An aspartate in a surface loop of a phage tail fiber protein from Bosea sp. Root670 lies within reach of the antibody Fv studied here, presenting a negative charge among small polar residues and hydrophobic side chains.

Target sequence: MANLTSYARKKLGDHLVGHAAWTMPSPVYLALFTADPGLSGSFAAEVAGGDYARVNISAALSDADPTSGLIVNSTIITFPTPSASWGVVSHVGLCDAAAAGNLLTRQPLSVARLISSGDPFMLLEGQIQFSFA

Starting Fv: VH: EVQLQESGPSLVKPSQTLSLTCSVTGDSITRYKRSWIRKFPGNKLEYMGYIVSDRGNDYHPSLKSRISITRDTSKNQYYLQLNSVTTEDTATYYCARSYNDYWGQGTSVTVSS VL: DIVLTQSPATLSVTPGDSVSLSCRASQSVYPALHWYQQKSHESPRLLIKYANQLMSGIPSRFSGSGSGTDFTLSINSVETEDFGMYFCQQDYGLLSTFGGGTKLEIK

Folding the sequences together gives this model.
Amino acid sequence: MANLTSYARKKLGDHLVGHAAWTMPSPVYLALFTADPGLSGSFAAEVAGGDYARVNISAALSDADPTSGLIVNSTIITFPTPSASWGVVSHVGLCDAAAAGNLLTRQPLSVARLISSGDPFMLLEGQIQFSFA
Amino acid sequence: EVQLQESGPSLVKPSQTLSLTCSVTGDSITRYKRSWIRKFPGNKLEYMGYIVSDRGNDYHPSLKSRISITRDTSKNQYYLQLNSVTTEDTATYYCARSYNDYWGQGTSVTVSS
Amino acid sequence: DIVLTQSPATLSVTPGDSVSLSCRASQSVYPALHWYQQKSHESPRLLIKYANQLMSGIPSRFSGSGSGTDFTLSINSVETEDFGMYFCQQDYGLLSTFGGGTKLEIK
């Protein structure tokens, strides 16, 4: 289950009750973290160096299911090949920009992964899910 | 059971637009990647592109200028449109789901004067 | 483009033989490599996803192996219904591609 950050909670909440409109983020990106970025959506534990970059996943996410609201990645998500260790990646998060910006959601990987230089890193179909219940 | 079925013309003239429909029963087209794949004479397969959401699709780079994949979730159908066809577009066209675990029967399309 | 080279182009065998079909990728694609069977006048059928995961309903005589750039589909004790075309597909890059195929035919 993806956990909304304080930023996303406020934006969504204000929009939902009609107090302030929120423009949909577009494109959206997936970021990798070596520790939980937390409710504040800190980027302090975001992977850095080694040719790491966030991946635009706008074309990889399903629509929300009309009954359950579930969103999944319907394609493989492939990150750049590391040119140096990215460390032990334990969490992923949805961002509204390719760099800096705001973290919208965060979630743990099912298994934390050591990502070594030269090791391709990808998330297979269905490994990232969003639900809002 | 999940079934996919292609439909559309079997003969199209050069420079016209090829339009195909994939009708899906047994699951919702919103849950999975929906693809179009074609097989040329000589048994060569080409992945043409996919749709995952109303705002999420991608296409083979060589086709990008003339291809469109769209869907109508209320009919549980998705579509291929290929503009400005030539005889090189003669192929059997398949619709497929996800990592192509379900395929339609295929529809043969000939592009000829 | 990621090019997949399948070899041999044709493999003639007698039912009961064990065979291996090769797929070589122009760059590392593991585990995003899939294998399909296509018999005459039928649609392709997914046999193995992600290099080595046998699909439900596919006989256990089929197996997949490999990593990096070199992948193998193995058929232990070929049966008469196994003859046809076999394709590999990579799904690592934005552009998915197929190999040229191997024809498995009766000797």

Nothing here is measured in a lab: the structures are computed, and each effect is judged from the predicted interface. Numbering runs sequentially along each chain, without an antibody scheme. Antibody residues are labelled VH or VL, and unlabelled residues belong to the target.

That aspartate is Asp63. At the start it forms a salt bridge with the framework residue VH Arg71 and also sits near VH Asp54. CDR-H3 hydrogen-bonds to Glu125, while the VL loops rest on Ile76, Thr78, Met122 and Leu124. Each mutant is built on, and compared with, the baseline, meaning the best design so far.

## Mutant 1: CDR-H2

VH D54R is predicted to be tolerated, with no clear gain. The original aspartate places a negative charge beside Asp63. Arginine removes that clash, lies against Asp63 and hydrogen-bonds to it through its own backbone, while VH Ser53 gains a bond to the Leu61 backbone.

However, VH Tyr50 loses its bond to the Ala59 backbone, VH Val52 leaves Ala60, and VH Lys33 leaves Ser74. The gains and losses may simply cancel. The starting design remains the baseline.

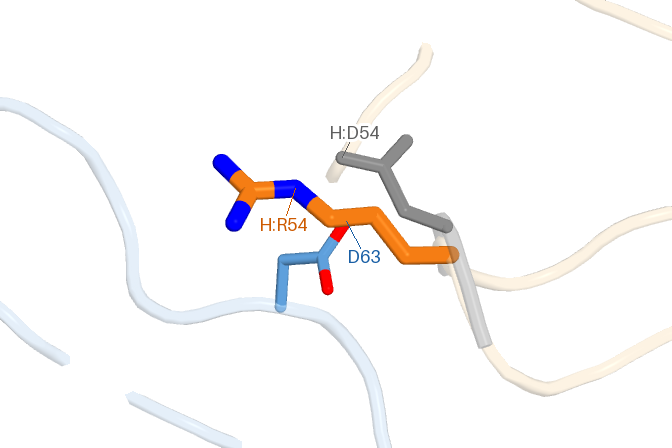
VH D54R beside target Asp63, with the old side chain in gray, the new one in orange and the target in blue. The close-ups each come from a single predicted structure, whose polar contacts are dashed; a bond that most other predictions lack is treated as absent in the text.

## Mutant 2: CDR-H1 and CDR-H2

VH R31L/R34W/D54R outperforms the baseline in silico. VH Arg31 only grazes Asp65, Val72 and Ser74. Leucine instead settles against Leu70 and Val72, a natural match between hydrophobic side chains, and its backbone hydrogen-bonds to Ser74. Nearby, VH Thr30 comes to rest on Asp63 and Pro66.

VH Arg54 repeats its earlier contacts and here adds a salt bridge with Asp63. VH position 34 makes no lasting target contact as either arginine or tryptophan. Since VH D54R alone changes little, the leucine is a plausible source of the gain, but this mutant cannot separate the swaps. All three enter the baseline.

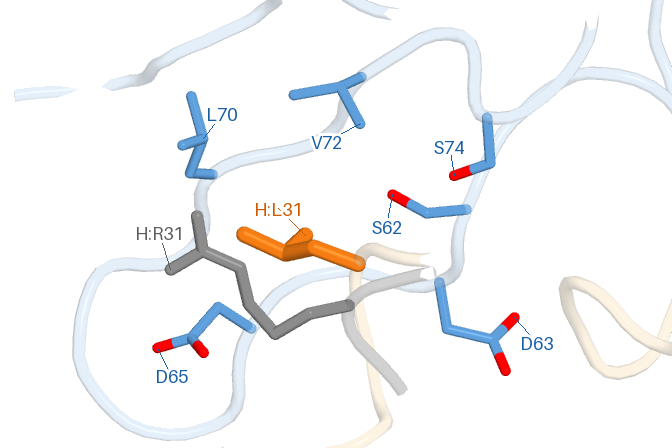
VH R31L with target Ser62, Asp63, Asp65, Leu70, Val72 and Ser74.

## Mutant 3: CDR-L1

VL P31F is computed to be roughly neutral. Proline already touches Met122, and phenylalanine keeps the same partner, while neighboring VL Tyr30 picks up Pro120. An aromatic ring suits methionine, but the larger side chain finds no new partner of its own here. The swap is not kept.

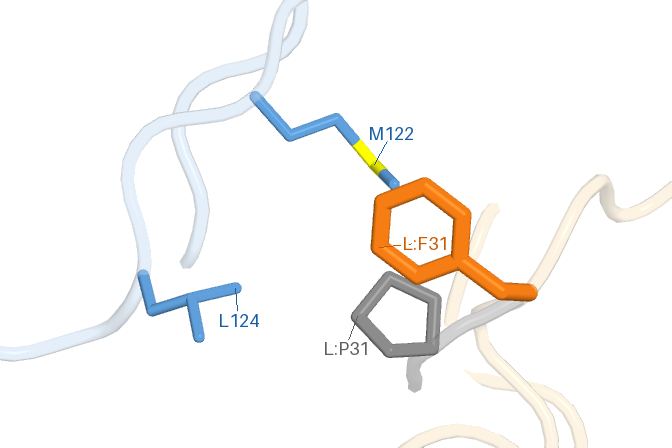
VL P31F with target Met122 and Leu124.

## Mutant 4: CDR-H3

VH D101S is predicted to be advantageous. Neither aspartate nor serine holds a steady contact with the target. The visible change is at VH Tyr99, which gives up a hydrogen bond to the Glu125 backbone and bonds to Glu125 through its own backbone instead.

The effect therefore appears indirect. Serine may alter how the loop sits, or losing a negative charge may ease the approach to an acidic site, though the contacts establish neither. VH Ser101 joins the baseline.

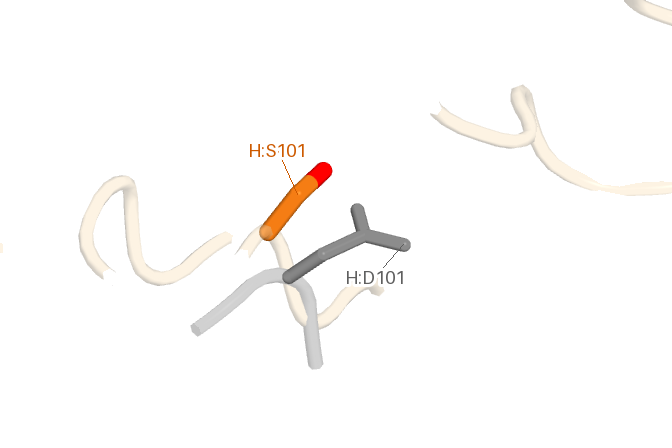
VH D101S, with no target residue close enough to be drawn.

## Mutant 5: CDR-H1, CDR-L2 and CDR-L3

The combination VH T30R with VL Y50E/D91E underperforms in silico. Arginine at VH 30 keeps Pro66 but loses the threonine's contact with Asp63, so opposite charge alone does not secure a salt bridge. VL Tyr50 lies against Leu124, whereas glutamate, a poor partner for leucine, merely brushes Met122. VL Asp91 rests on Ile76, close to the like charge of Glu125, and its longer replacement hardly reaches Ile76.

VH Leu31 also loses Leu70, Val72 and its bond to Ser74, which now bonds to the VH Tyr32 backbone. With so much changing, no single swap can be blamed. The baseline stands.

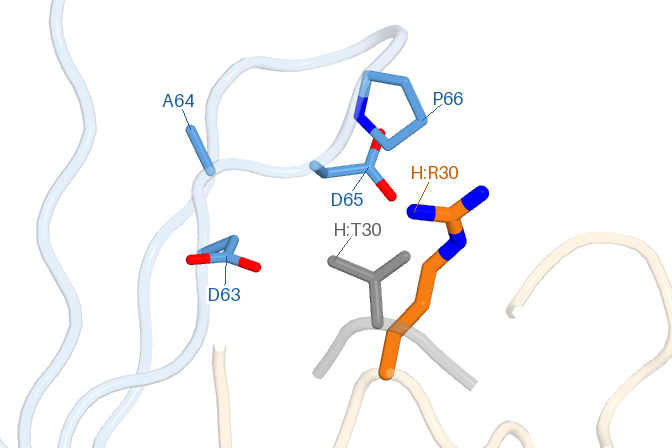
VH T30R with target Asp63, Ala64, Asp65 and Pro66.

## Mutant 6: CDR-H2

For VH G56T, the computed effect is unfavorable. Threonine makes real contact with Ala59, which glycine only skims. Yet hydrogen bonds disappear elsewhere: VH Ser53 to Leu61, VH Leu31 to Ser74, and VH Tyr99 to Glu125. New bonds from VH Ser28 to Asp65 and from VH Tyr32 to Ser74 apparently do not compensate.

Glycine allows backbone shapes that a branched residue resists, so threonine may disturb the loop and its neighbors. Glycine stays.

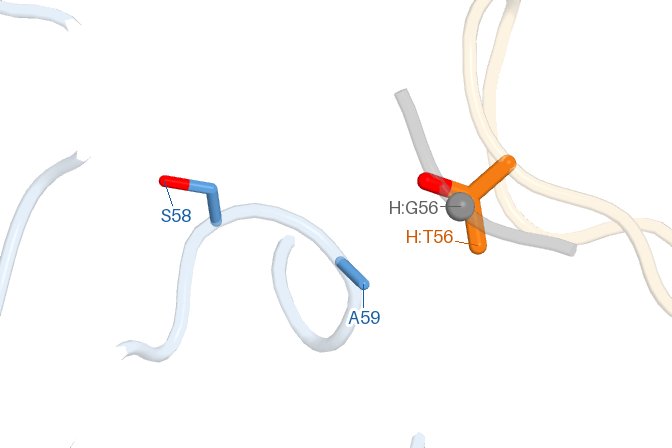
VH G56T with target Ser58 and Ala59.

## Mutant 7: CDR-L1 and CDR-L3

VL P31F/D91V is computed to be favorable. Phenylalanine now lies against Leu124 as well as Met122. Valine has only a light touch on Ile76, less than the aspartate has, but it removes the negative charge near Glu125. Around them, VL Tyr30 gains Pro120 and Met122, and VL Leu94 gains Thr75.

VL P31F alone is neutral on an earlier baseline, which suggests that the valine matters, perhaps by relieving repulsion and letting the VL loops settle on the hydrophobic surface. Valine is never tested alone, however, so the credit belongs to the pair. Both are carried forward.

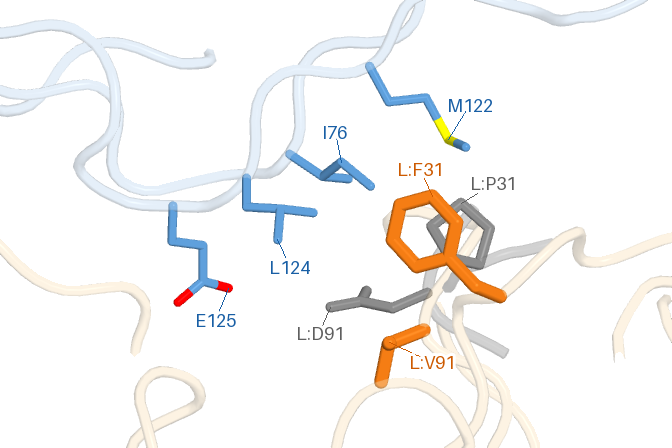
VL P31F/D91V with target Ile76, Met122, Leu124 and Glu125.

## Mutant 8: CDR-H1, CDR-H2 and CDR-L3

VH I29V/N57I together with VL L95P is predicted to be damaging. None of these positions holds a steady target contact before or after. Even so, VL Tyr92 loses Thr78, VL Leu94 loses Thr75, and the Ser74 bond passes from VH Leu31 to VH Tyr32, although VH Lys33 gains a salt bridge with Glu125. The swaps probably act through loop shape, and none is kept.

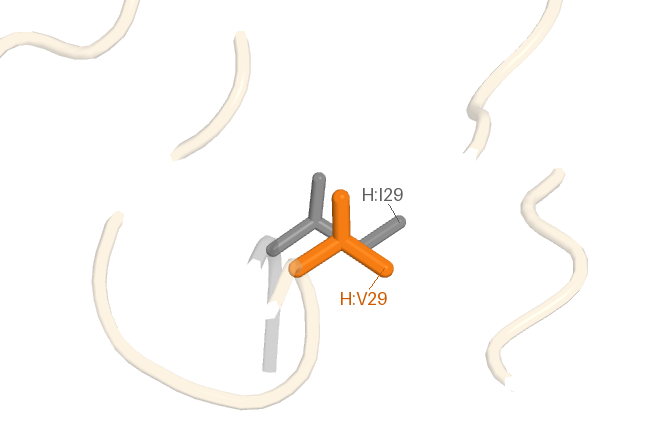
VH I29V, with no target residue near enough to show.

## Mutant 9: CDR-H1

On its own, VH I29V also underperforms in silico. Neither side chain engages the target, yet the Ser74 bond again moves to VH Tyr32, and VL Tyr92 again loses Thr78.

This position commonly points inward and supports CDR-H1, so removing even one carbon could shift the loop. The swap may account for some of the previous mutant's loss. Isoleucine is retained.

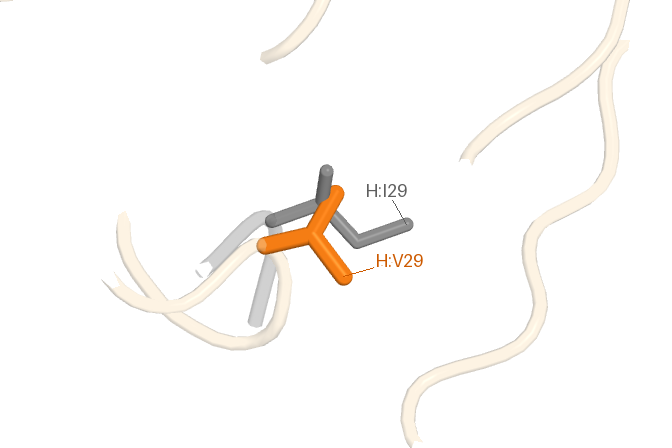
VH I29V as a single swap, with no target residue in range.

## Mutant 10: CDR-H1, CDR-H2 and CDR-H3

VH S28R/R54N/S98N is predicted to be severely damaging. VH 28 remains marginal to Asp65 as either serine or arginine. Asparagine at VH 54 preserves the arginine's contacts with Asp63 and adds a hydrogen bond, but gives up the positive charge. At VH 98, serine hydrogen-bonds to Glu125, whereas the larger asparagine scarcely meets it.

VH Tyr99 loses its bond to Glu125 too, VH Arg55 loses its bond to Ser26, and VH Leu31 loses its bond to Ser74. The weaker hold on Glu125 is a plausible contributor, though no swap is isolated. The baseline is unchanged.

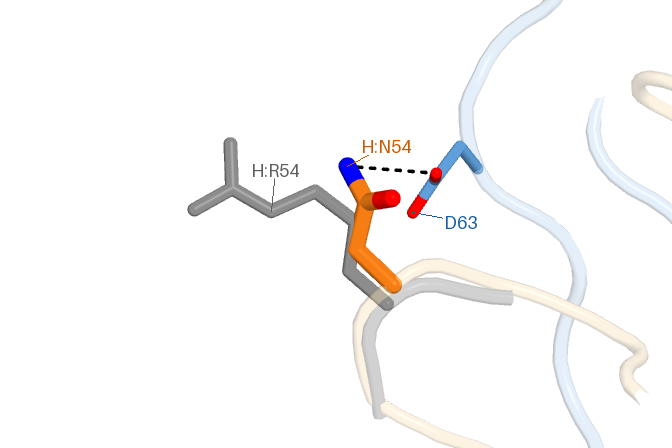
VH R54N beside target Asp63.

## Mutant 11: CDR-H1

VH T30D is computed to be unfavorable. Threonine rests on Asp63 and Pro66. Aspartate keeps Pro66 and makes a backbone-to-backbone bond with Asp63, but also sets its negative charge next to that residue. The bonds from VH Ser53 to Leu61 and VH Leu31 to Ser74 are lost. Repulsion likely outweighs the added bond, and threonine stays.

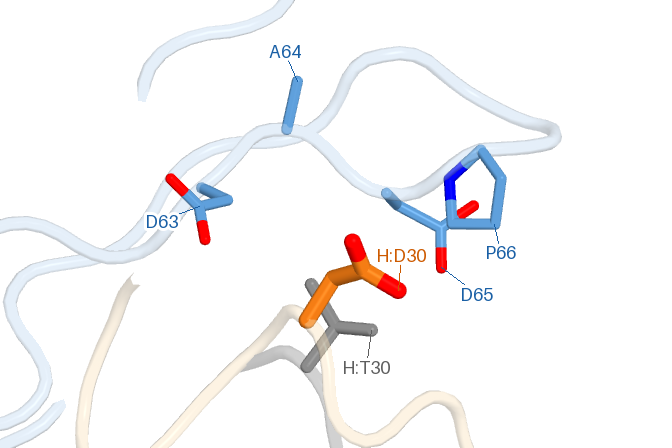
VH T30D with target Asp63, Ala64, Asp65 and Pro66.

## Mutant 12: CDR-H1 and CDR-H2

VH T30V/L31A/R55V underperforms the baseline in silico. Valine at VH 30 keeps Asp63 but loses Pro66. Alanine at VH 31 appears too short to replace leucine against Leu70 and Val72, and the backbone bond to Ser74 goes as well. At VH 55, valine cannot reproduce the arginine's hydrogen bond to Ser26 and only skims Ser58 and Ala59.

Each swap gives something up, so their shares of the loss are unknown. None is carried forward.

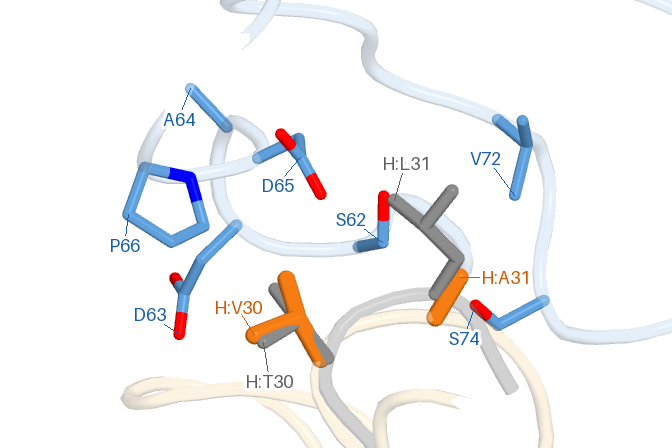
VH T30V/L31A with target Ser62, Asp63, Asp65, Pro66, Val72 and Ser74.

## Mutant 13: CDR-H1

VH L31R, which restores the starting residue, is computed to be strongly unfavorable. Arginine still reaches Leu70 and Val72, but loses the backbone bond to Ser74. VH Thr30 comes away from Asp63 and Pro66, and VH Ser98 no longer bonds to Glu125.

Touching the same residues is evidently not enough: a long, charged side chain probably fits this hydrophobic spot poorly and displaces the loop. This single swap shows that leucine matters on the present baseline, and it remains.

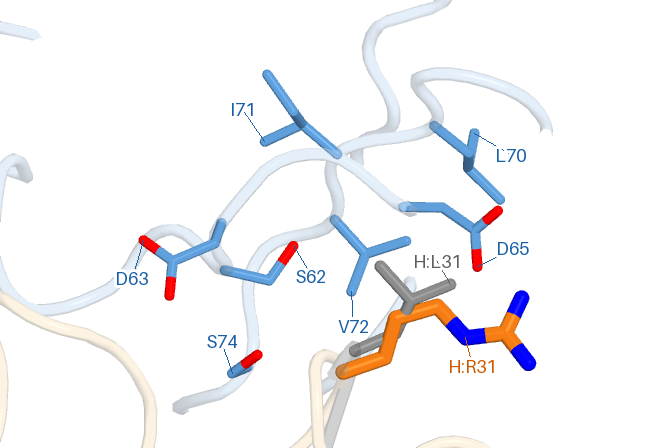
VH L31R with target Asp63, Asp65, Leu70, Val72 and Ser74.

## Mutant 14: CDR-L1

VL Y30G is predicted to be damaging. The tyrosine ring covers Pro120 and Met122, while glycine, lacking a side chain, hardly touches either. No other contacts change, making lost hydrophobic packing the simplest explanation. Tyrosine is kept.

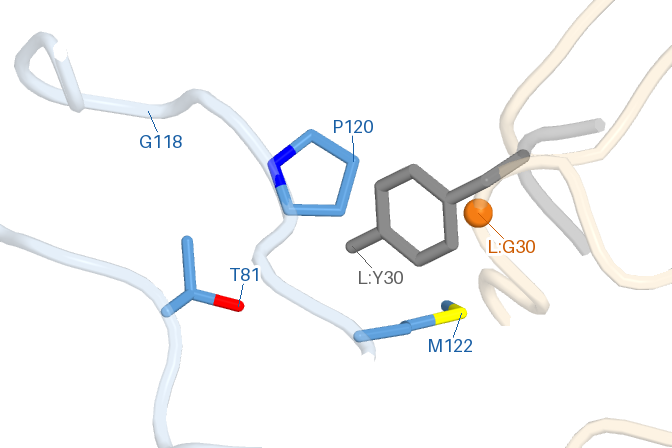
VL Y30G with target Thr81, Gly118, Pro120 and Met122.

## The final design and its site

The best design is mutant 7, carrying VH R31L/R34W/D54R/D101S and VL P31F/D91V. It far outperforms the start in silico, and its interface is modelled with confidence.

Final Fv: VH: EVQLQESGPSLVKPSQTLSLTCSVTGDSITLYKWSWIRKFPGNKLEYMGYIVSRRGNDYHPSLKSRISITRDTSKNQYYLQLNSVTTEDTATYYCARSYNSYWGQGTSVTVSS VL: DIVLTQSPATLSVTPGDSVSLSCRASQSVYFALHWYQQKSHESPRLLIKYANQLMSGIPSRFSGSGSGTDFTLSINSVETEDFGMYFCQQVYGLLSTFGGGTKLEIK

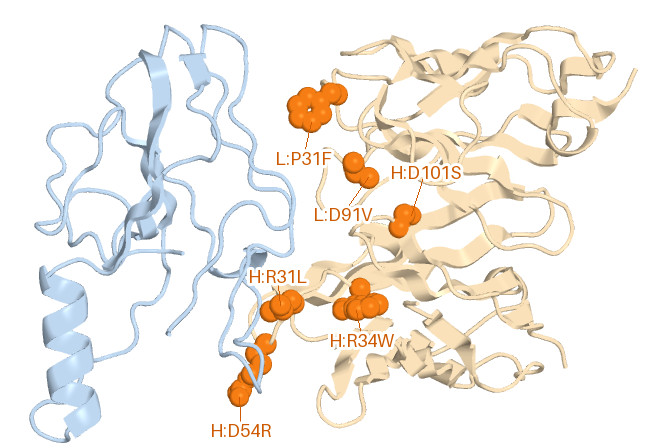
The whole final complex, with the target in pale blue, the Fv in pale orange and side chains that differ from the start as orange spheres.

The predictions favor hydrophobic cover in two places. Leu70 and Val72 suit leucine at VH 31, with its backbone bonded to Ser74. Pro120, Met122 and Leu124 suit the aromatic rings at VL 30, 31, 50 and 92, with the clearest single-swap evidence for VL Tyr30.

Around Asp63, the favored arrangement is threonine at VH 30 and arginine at VH 54 and 71, although VH Arg54 brings no clear gain alone. VH Ser53 and VH Arg55 add hydrogen bonds to Leu61 and Ser26. Glu125 is held by the small VH Ser98 and the VH Tyr99 backbone, with uncharged residues at VH 101 and VL 91.

The predictions argue against acidic side chains near Asp63 or Glu125, arginine at VH 31, and removing the ring at VL 30. They also favor keeping VH Ile29 and VH Gly56, which have little or no target contact but appear to hold the binding loops in place.